Side-chain changes in a minibinder against a MarR family regulator

The target is a MarR family transcriptional regulator from Actinomycetota.

Target sequence: MTDTRWLTDEQQRAWRRFAAVMMQLPSALDTQLQQDAHITHFGYWVLAMLSERPGRSARMSELAALANGSQSRLSHLVARLEERGWVRRERTPDDGRGYVAVLTDEGYTKVVETAPGHVDKVRSLVFDALTPEQVVQLADISATILARLSPTPTPTLPASPHPDQGPCRRSRANGRGFEIKARPFALDRQQGP

Starting binder, the initial baseline: QDDFSLEELFKRGFKIMLEIEDEIDKTKDPAIRSFLRRQLRQLAALLSANIPFPKVFREAFRQ

Computed backbone of the complex, before any changes:
């Protein structure tokens, strides 16, 4: 009786191409990054993250909060990077009980040596094939879909079951919500998180 | 219209990658461990490509 709203032919074509990109792009980038047996891709990602933060550092407690309770795994990863001389741990200046993971000059050099080739590959595979208009469209399409995937807390109560969601869906929100809400930022000038 | 911030991307990526490492440690089957390690490598490579250059390289790259 009631029919499913199946995807149209055009929607199916778009979906298949999108899915193929999601499957193939990570593999191509993995291949490009393969050269250094002494650092895992995840380890490199951590160094790159630290390089973008103020002071090229992060509190271990902040990293652990991002890890959502996987603190021993985090400490093991950081210890491996420390053994290679790319990261060091320092006691916090304030309380002396916590630690800060700090990217060393050698760790920064590792990022500087690796990142250009990796980004050149991304440019070659994706952005060199796109017009400037298509780049804008990709950003807009991605943002639209991500908004559906990443619900944002609002200053009003969550949507009620059927009646009325209320007019105040705009979050003129507090600072507490900033880190969990996706907002358009001028990230090209961002000097870290 | 809401953007996925760079920090949110890193936060979620970091969490997922640590969870995969936990599964690798829990799994005894060598074939499954190998598969999980490959998935971890590929995700990390994808997320590293999405991380901007250090600031000094962003300016050079823009010329």
């Amino acid at each position: 009786m009631t029919d499913t709203r199946w995807l149209t032919d055009e929607q199916q074509r778009a979906w298949r191409r999108f899915a193929a990109v999601m499957m193939q792009l990570p593999s191509a980038l993995d291949t490009q990054l393969q050269q250094d047996a002494h650092i895992t891709h995840f380890g490199y990602w951590v160094l790159a993250m630290l390089s973008e933060r103020p002071g090229r550092s992060a509190r271990m407690s902040e990293l652990a909060a991002l890890a959502n309770g996987s603190q021993s795994r985090l400490s093991h990863l950081v210890a491996r990077l420390e053994e290679r001389g790319w990261v060091r741990r320092e006691r916090t200046p304030d309380d002396g009980r916590g630690y800060v993971a700090v990217l060393t000059d050698e760790g920064y050099t590792k990022v500087v040596e690796t990142a250009p080739g990796h980004v050149d590959k991304v440019r070659s595979l994706v952005f060199d094939a796109l017009t400037p208009e298509q780049v804008v469209q990709l950003a807009d399409i991605s943002a639209t879909i991500l908004a559906r995937l990443s619900p944002t807390p609002t200053p009003t109560l969550p949507a009620s079951p059927h009646p009325d969601q209320g007019p105040c869906r705009r979050s003129r929100a507090n600072g507490r919500g900033f880190e969990i809400k996706a907002r358009p930022f001028a990230l090209d000038r961002q000097q870290g998180p | 219209q809401d953007d996925f911030s760079l920090e949110e991307l890193f936060k979620r990526g970091f969490k997922i990658m640590l969870e995969i490492e936990d599964e690798i440690d829990k799994t005894k089957d060598p074939a499954i461990r190998s598969f999980l390690r490959r998935q971890l490598r590929q995700l990390a490579a994808l997320l590293s490509a999405n991380i901007p250059f250090p600031k000094v390289f962003r300016e050079a790259f823009r010329q």

All structures and binding effects described here are model predictions, and experiments might tell a different story.

Candidate 1 changed A44->F and S48->K in the binder's second helix and came out far behind in the prediction. A44 had sat against target H41 and F42, and S48 against target Y44. No reliable pose emerged, but a ring may have been too large for the alanine's space, and lysine may have brought charge into aromatic surroundings.

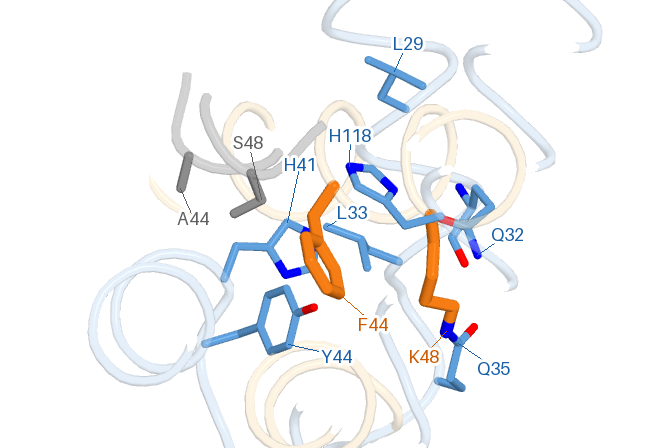
A44->F and S48->K are overlaid on the earlier pose near target H41, Y44 and H118, with old side chains gray, new ones orange and target residues blue. Throughout, dashed lines are the polar contacts of just the one model drawn; some don't hold up in repeat predictions, and the text doesn't count them.

Candidate 2, with L18->N and D25->V in the first helix, underperformed badly in silico. L18 had packed against target F42, A67 and R73, while D25 had formed a salt bridge with R73. The binder could not be placed with confidence, plausibly because it gave up both a hydrophobic contact and a charge pair.

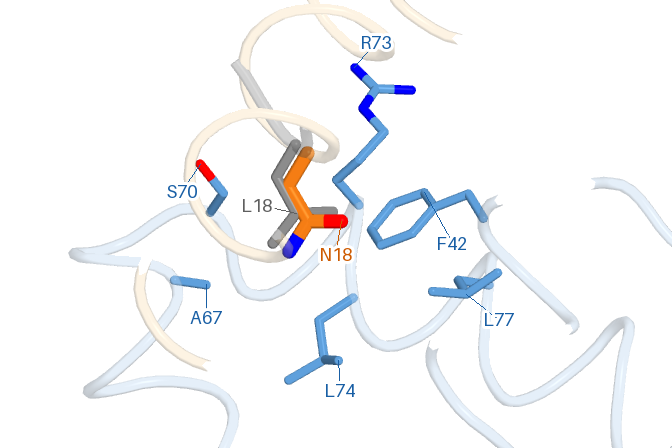
L18->N is overlaid on the earlier pose beside target F42, A67 and R73.

Candidate 3 combined F14->M in the first helix with N50->A in the second and was predicted to bind much more tightly, becoming the baseline. F14 had touched target F42, W45, L63, L66 and L74, whereas methionine kept only F42 and W45. Position 50 had no lasting contact either way. The pose shifted, and binder D22 lost its hydrogen bond to target S70. The contacts do not explain the gain, though flexible methionine might have seated better, or alanine might have favored the helix.

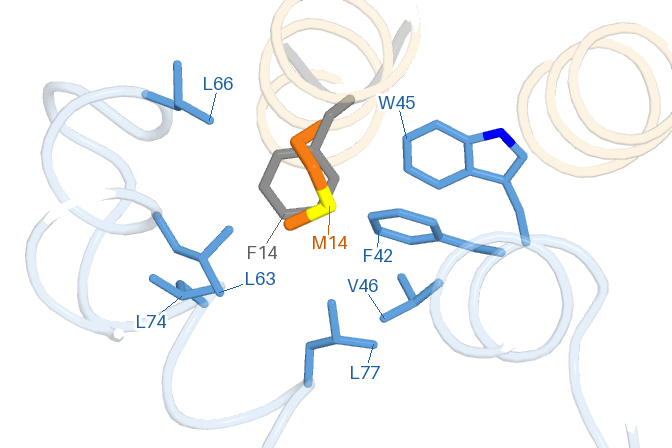
F14->M is shown with target F42, W45, L63, L66 and L74.

Candidate 4 introduced M17->G in the first helix and F53->W in the loop after the second, and was predicted to destabilize the complex severely. M17 had lain on target F42 and W45, and F53 on target A115 and V119. There was no dependable pose to inspect. Glycine removes side-chain packing and tends to loosen helices, while tryptophan may have needed more room.

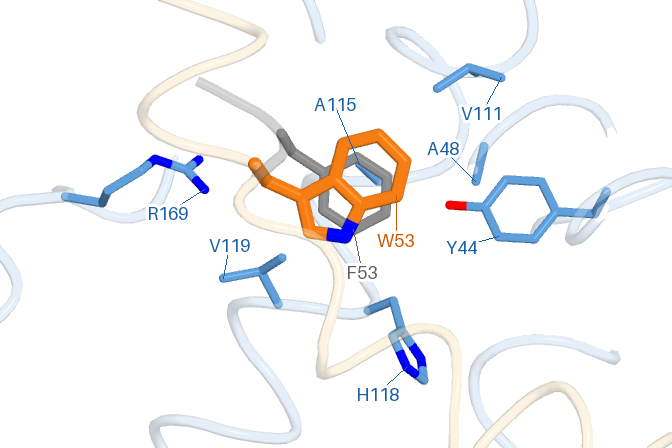
F53->W is shown near target V111, A115 and V119.

Candidate 5 paired D25->E in the first helix with S48->I in the second and outperformed the baseline in silico, so both were kept. D25 no longer had a stable contact in the baseline, and the longer glutamate restored the salt bridge to target R73. Serine had touched only target Y44, but isoleucine also reached H41, W45 and H118, a good setting for a branched hydrocarbon. Either or both could have outweighed the loss of binder A45's backbone hydrogen bond to target H118.

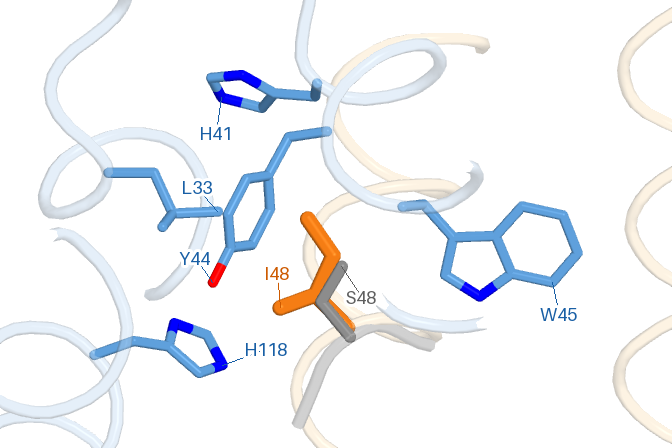
S48->I is shown among target H41, Y44, W45 and H118.

In candidate 6, Q42->N in the second helix and I51->K in the following loop were predicted to weaken binding greatly. Q42 had rested on target P26, S27 and D30, and I51 on target A48 and M49. No credible pose was found. Placing a charge against that nonpolar pair seemed the likelier cause.

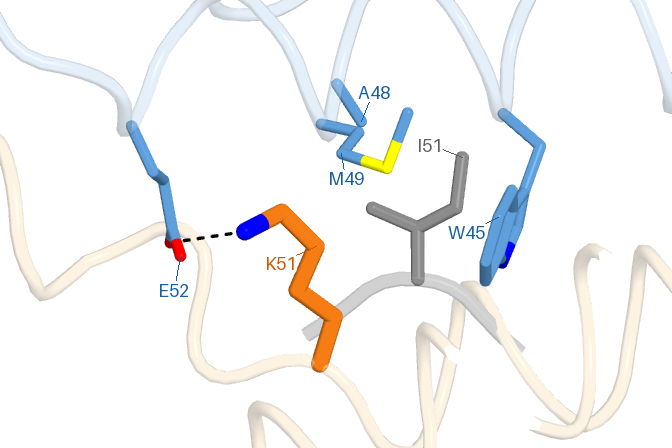
I51->K is shown beside target W45, A48, M49 and E52.

Candidate 7 carried L18->F in the first helix and F57->R in the third and fell far behind in the prediction. F18 kept the leucine's contacts with target F42, A67, R73 and L74 and added a backbone hydrogen bond to R73. Arginine, however, abandoned the ring's packing on target V112 and P116. The pose moved, and new salt bridges elsewhere apparently could not make up for the lost nonpolar contact.

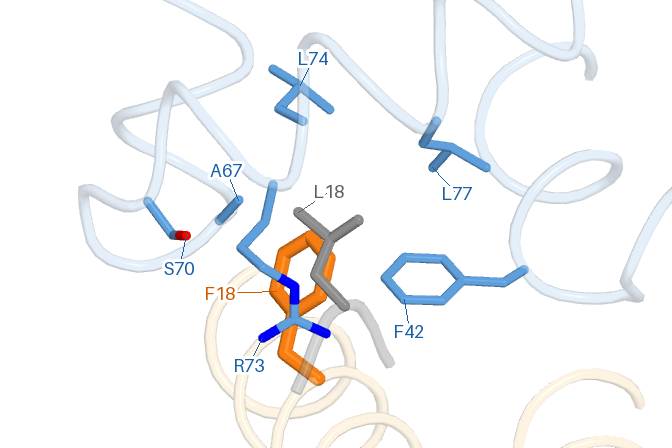
L18->F is shown with target F42, A67, R73 and L74.

With G13->V in the first helix and F53->L in the loop, candidate 8 was predicted to bind far more weakly. G13 had just grazed target W45, while F53 had packed on target A115 and V119 and made a backbone hydrogen bond to E52. The pose was too uncertain to read, but valine may have crowded the tryptophan, or leucine may have filled the ring's space poorly.

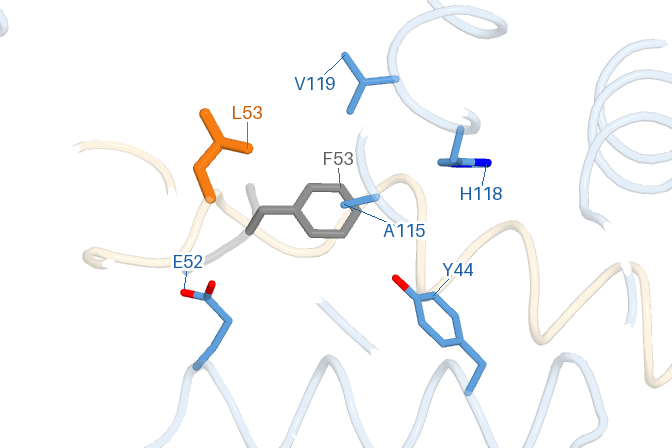
F53->L is overlaid on the earlier pose near target E52, A115 and V119.

Candidate 9 made the changes M14->A and F57->V, in the first and third helices, and underperformed by a wide margin in silico. Alanine kept target W45 but lost F42, and valine held target V112 while exchanging P116 for Y108. As the pose shifted, binder L9 left target M49, and binder F10 left target R53 and L63. The shorter side chains probably left these surfaces underfilled.

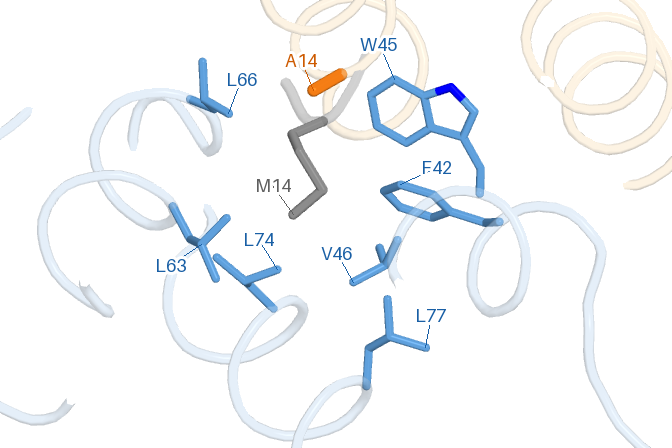
M14->A is shown facing target F42, W45 and L63.

Candidate 10, F10->L in the first helix with F57->I in the third, came out behind in the prediction. Leucine retained target W45 and M49 but missed R53 and L63, which the ring had reached. Isoleucine stayed on target V112 and traded P116 for Y108. Keeping both positions hydrophobic evidently did not replace the reach of the rings.

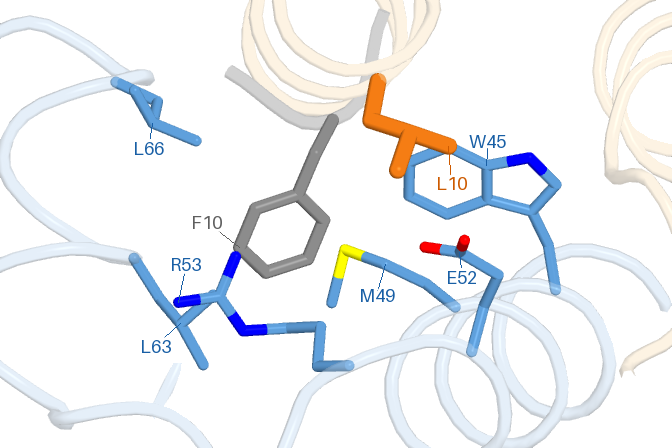
F10->L is shown with target W45, M49, R53 and L63.

For candidate 11, Q1->Y at the binder's N-terminus and M14->Y in the first helix were predicted to destabilize the complex sharply. Q1 had made no consistent contact, whereas M14 had packed on target F42 and W45. With no trustworthy pose, a rigid, hydroxyl-bearing ring in that hydrophobic site was only the more obvious suspect.

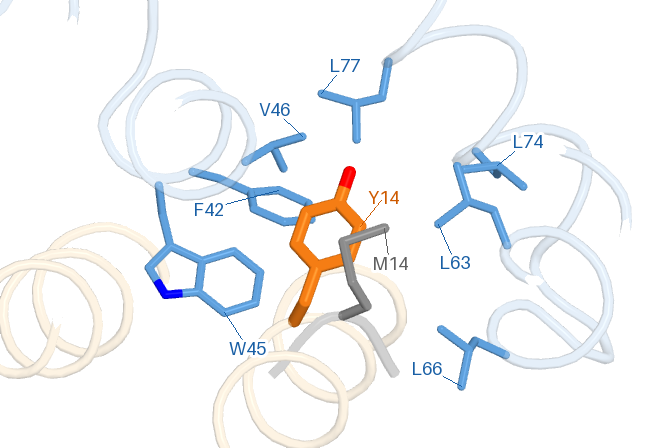
M14->Y is overlaid on the earlier pose among target F42, W45, L63 and L74.

Candidate 12 combined M14->F with Q42->F, in the first and second helices, and was predicted to bind much more weakly. F14 added target L74 to F42 and W45, and the new ring at binder position 42 kept the glutamine's neighbors, target P26, S27 and D30. Binder L9 lost target M49, and binder E21 lost a salt bridge to target R80. Together with candidate 3, this suggested that methionine suited position 14 better, though neither comparison isolated it.

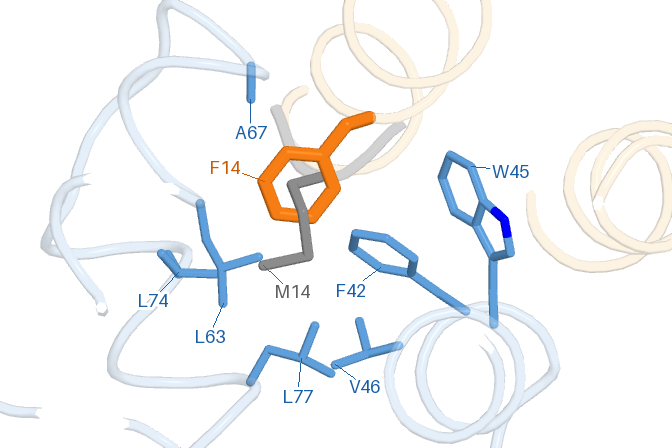
M14->F is shown with target F42, W45 and L74.

Candidate 13 brought together L6->V in the first helix and L47->D in the second and lagged far behind in the prediction. L6 had touched target M49 and E52, and L47 had leaned on target W45. The binder found no convincing position, perhaps because burying a carboxylate against a tryptophan is costly.

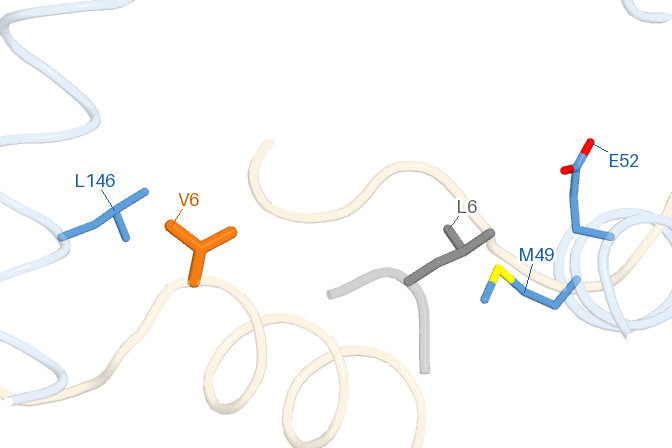
L6->V is overlaid on the earlier pose beside target M49 and E52.

Candidate 14 repeated L6->V, now with D22->S in the same helix, and underperformed in silico. Valine lost target E52 and only brushed M49, while serine scarcely reached target R73, against which the aspartate had packed. Both shorter residues seemed to loosen the helix's hold. Since L6->V still allowed a pose here, L47->D probably accounted for the larger loss in candidate 13.

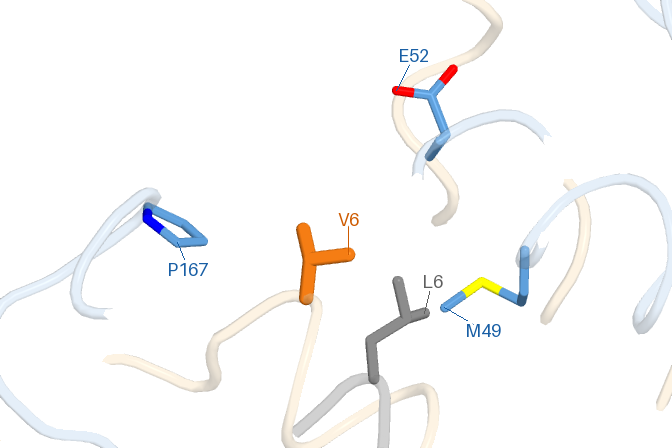
L6->V is shown near target M49 and E52.

Candidate 15 changed Q42->N and A45->I in the second helix, was predicted to strengthen binding, and became the baseline. Asparagine kept only target P26, releasing S27 and D30. Isoleucine added target P26 and H41 to the alanine's L29 and D30, plausibly filling spare room. The pose shifted, bringing binder A49 onto target L29 and binder K55 onto target E52. That Q42->N was tolerated here also pointed to I51->K as the trouble in candidate 6.

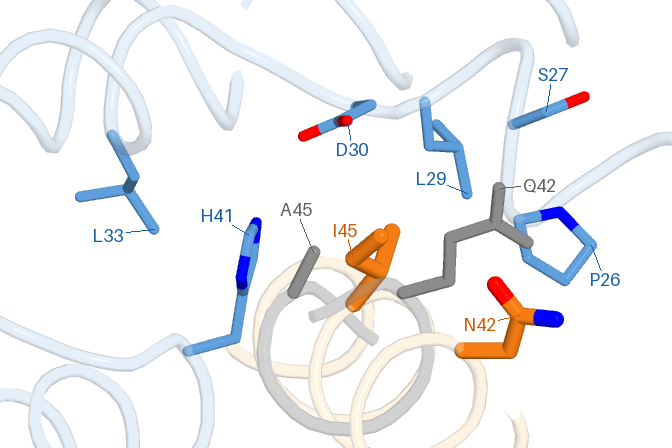
A45->I and Q42->N are shown with target P26, S27, L29, D30 and H41.

In candidate 16, I45->H and I48->N, both in the second helix, were predicted to weaken binding drastically. I45 had covered target P26, L29, D30 and H41, and I48 had nestled among target H41, Y44, W45 and H118. No pose could be assigned with confidence, consistent with these sites preferring hydrocarbon to polar groups.

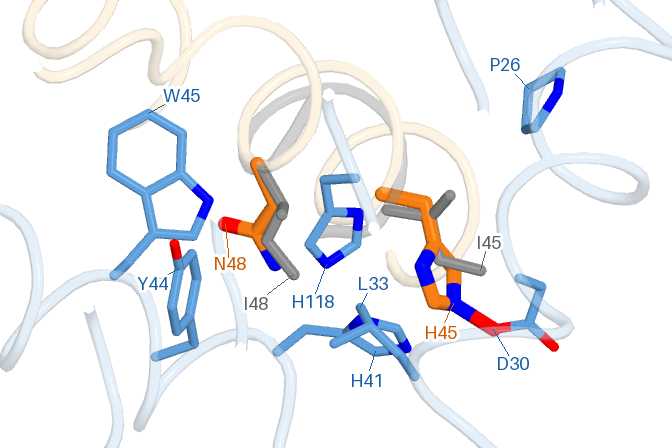
I45->H and I48->N are shown near target P26, H41, Y44, W45 and H118.

Candidate 17, with E7->T and F10->L in the first helix, came out a long way behind in the prediction. E7 had formed a salt bridge with target R53, and F10 had spanned target W45, M49, R53, A58 and L63. The placement was unreliable, but removing the charge and the ring together may have cost the binder its hold around R53.

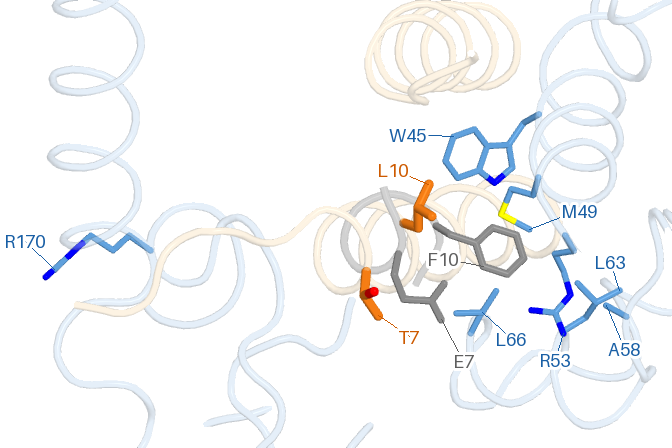
F10->L and E7->T are shown with target W45, M49, R53 and L63.

Candidate 18 introduced F4->M in the N-terminal loop and A44->R in the second helix and was predicted to bind far more weakly. F4 had only skimmed target L146, while A44 had sat against target H41. No well-defined pose resulted. As in candidate 1, a large residue at position 44 may not have fitted, though each came with another change.

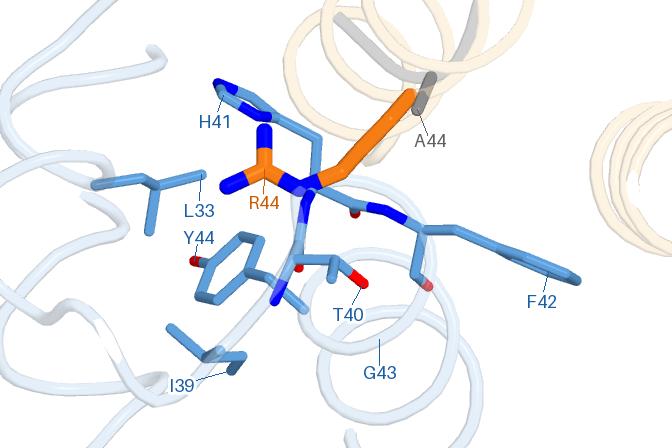
A44->R is overlaid on the earlier pose near target T40, H41 and F42.

The best design was candidate 15, which carried F14->M, D25->E, Q42->N, A45->I, S48->I and N50->A. It had a confidently modelled interface and was predicted to bind much more tightly than the starting binder.

Final sequence: QDDFSLEELFKRGMKIMLEIEDEIEKTKDPAIRSFLRRQLRNLAILLIAAIPFPKVFREAFRQ

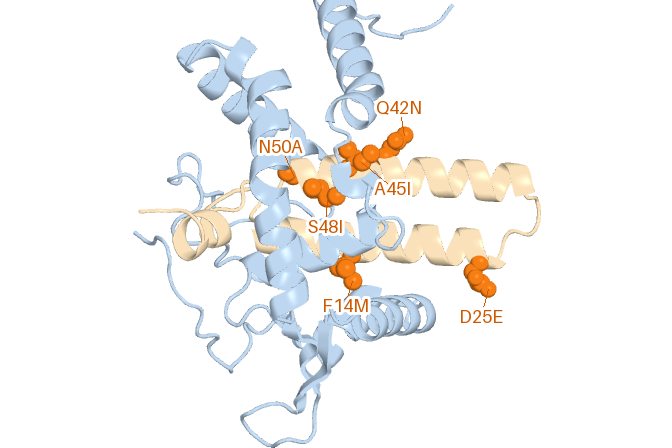
The whole final complex is shown with the target pale blue, the binder pale orange and the side chains that differ from the start as orange spheres.

Taken together, the predictions favored hydrophobic coverage of target F42, W45 and M49, supplied by a ring at binder position 10, methionines at 14 and 17, leucines at 6, 18 and 47, and isoleucine at 51. They favored isoleucine at binder 45 against target P26 and L29 and at 48 among target H41, Y44, W45 and H118, with a small residue at 44. Binder F53 covered target A115 and V119, and phenylalanine also appeared preferable at 57, although its contacts faded in the final pose. Charge suited the basic and acidic partners, with binder E7, E25 and R41 pairing with target R53, R73 and D30.

The predictions argued against polar or charged residues at the hydrophobic positions, shortening the side chains that reached them, and bulk at binder 44. Because every change came with another, these remained inferred preferences.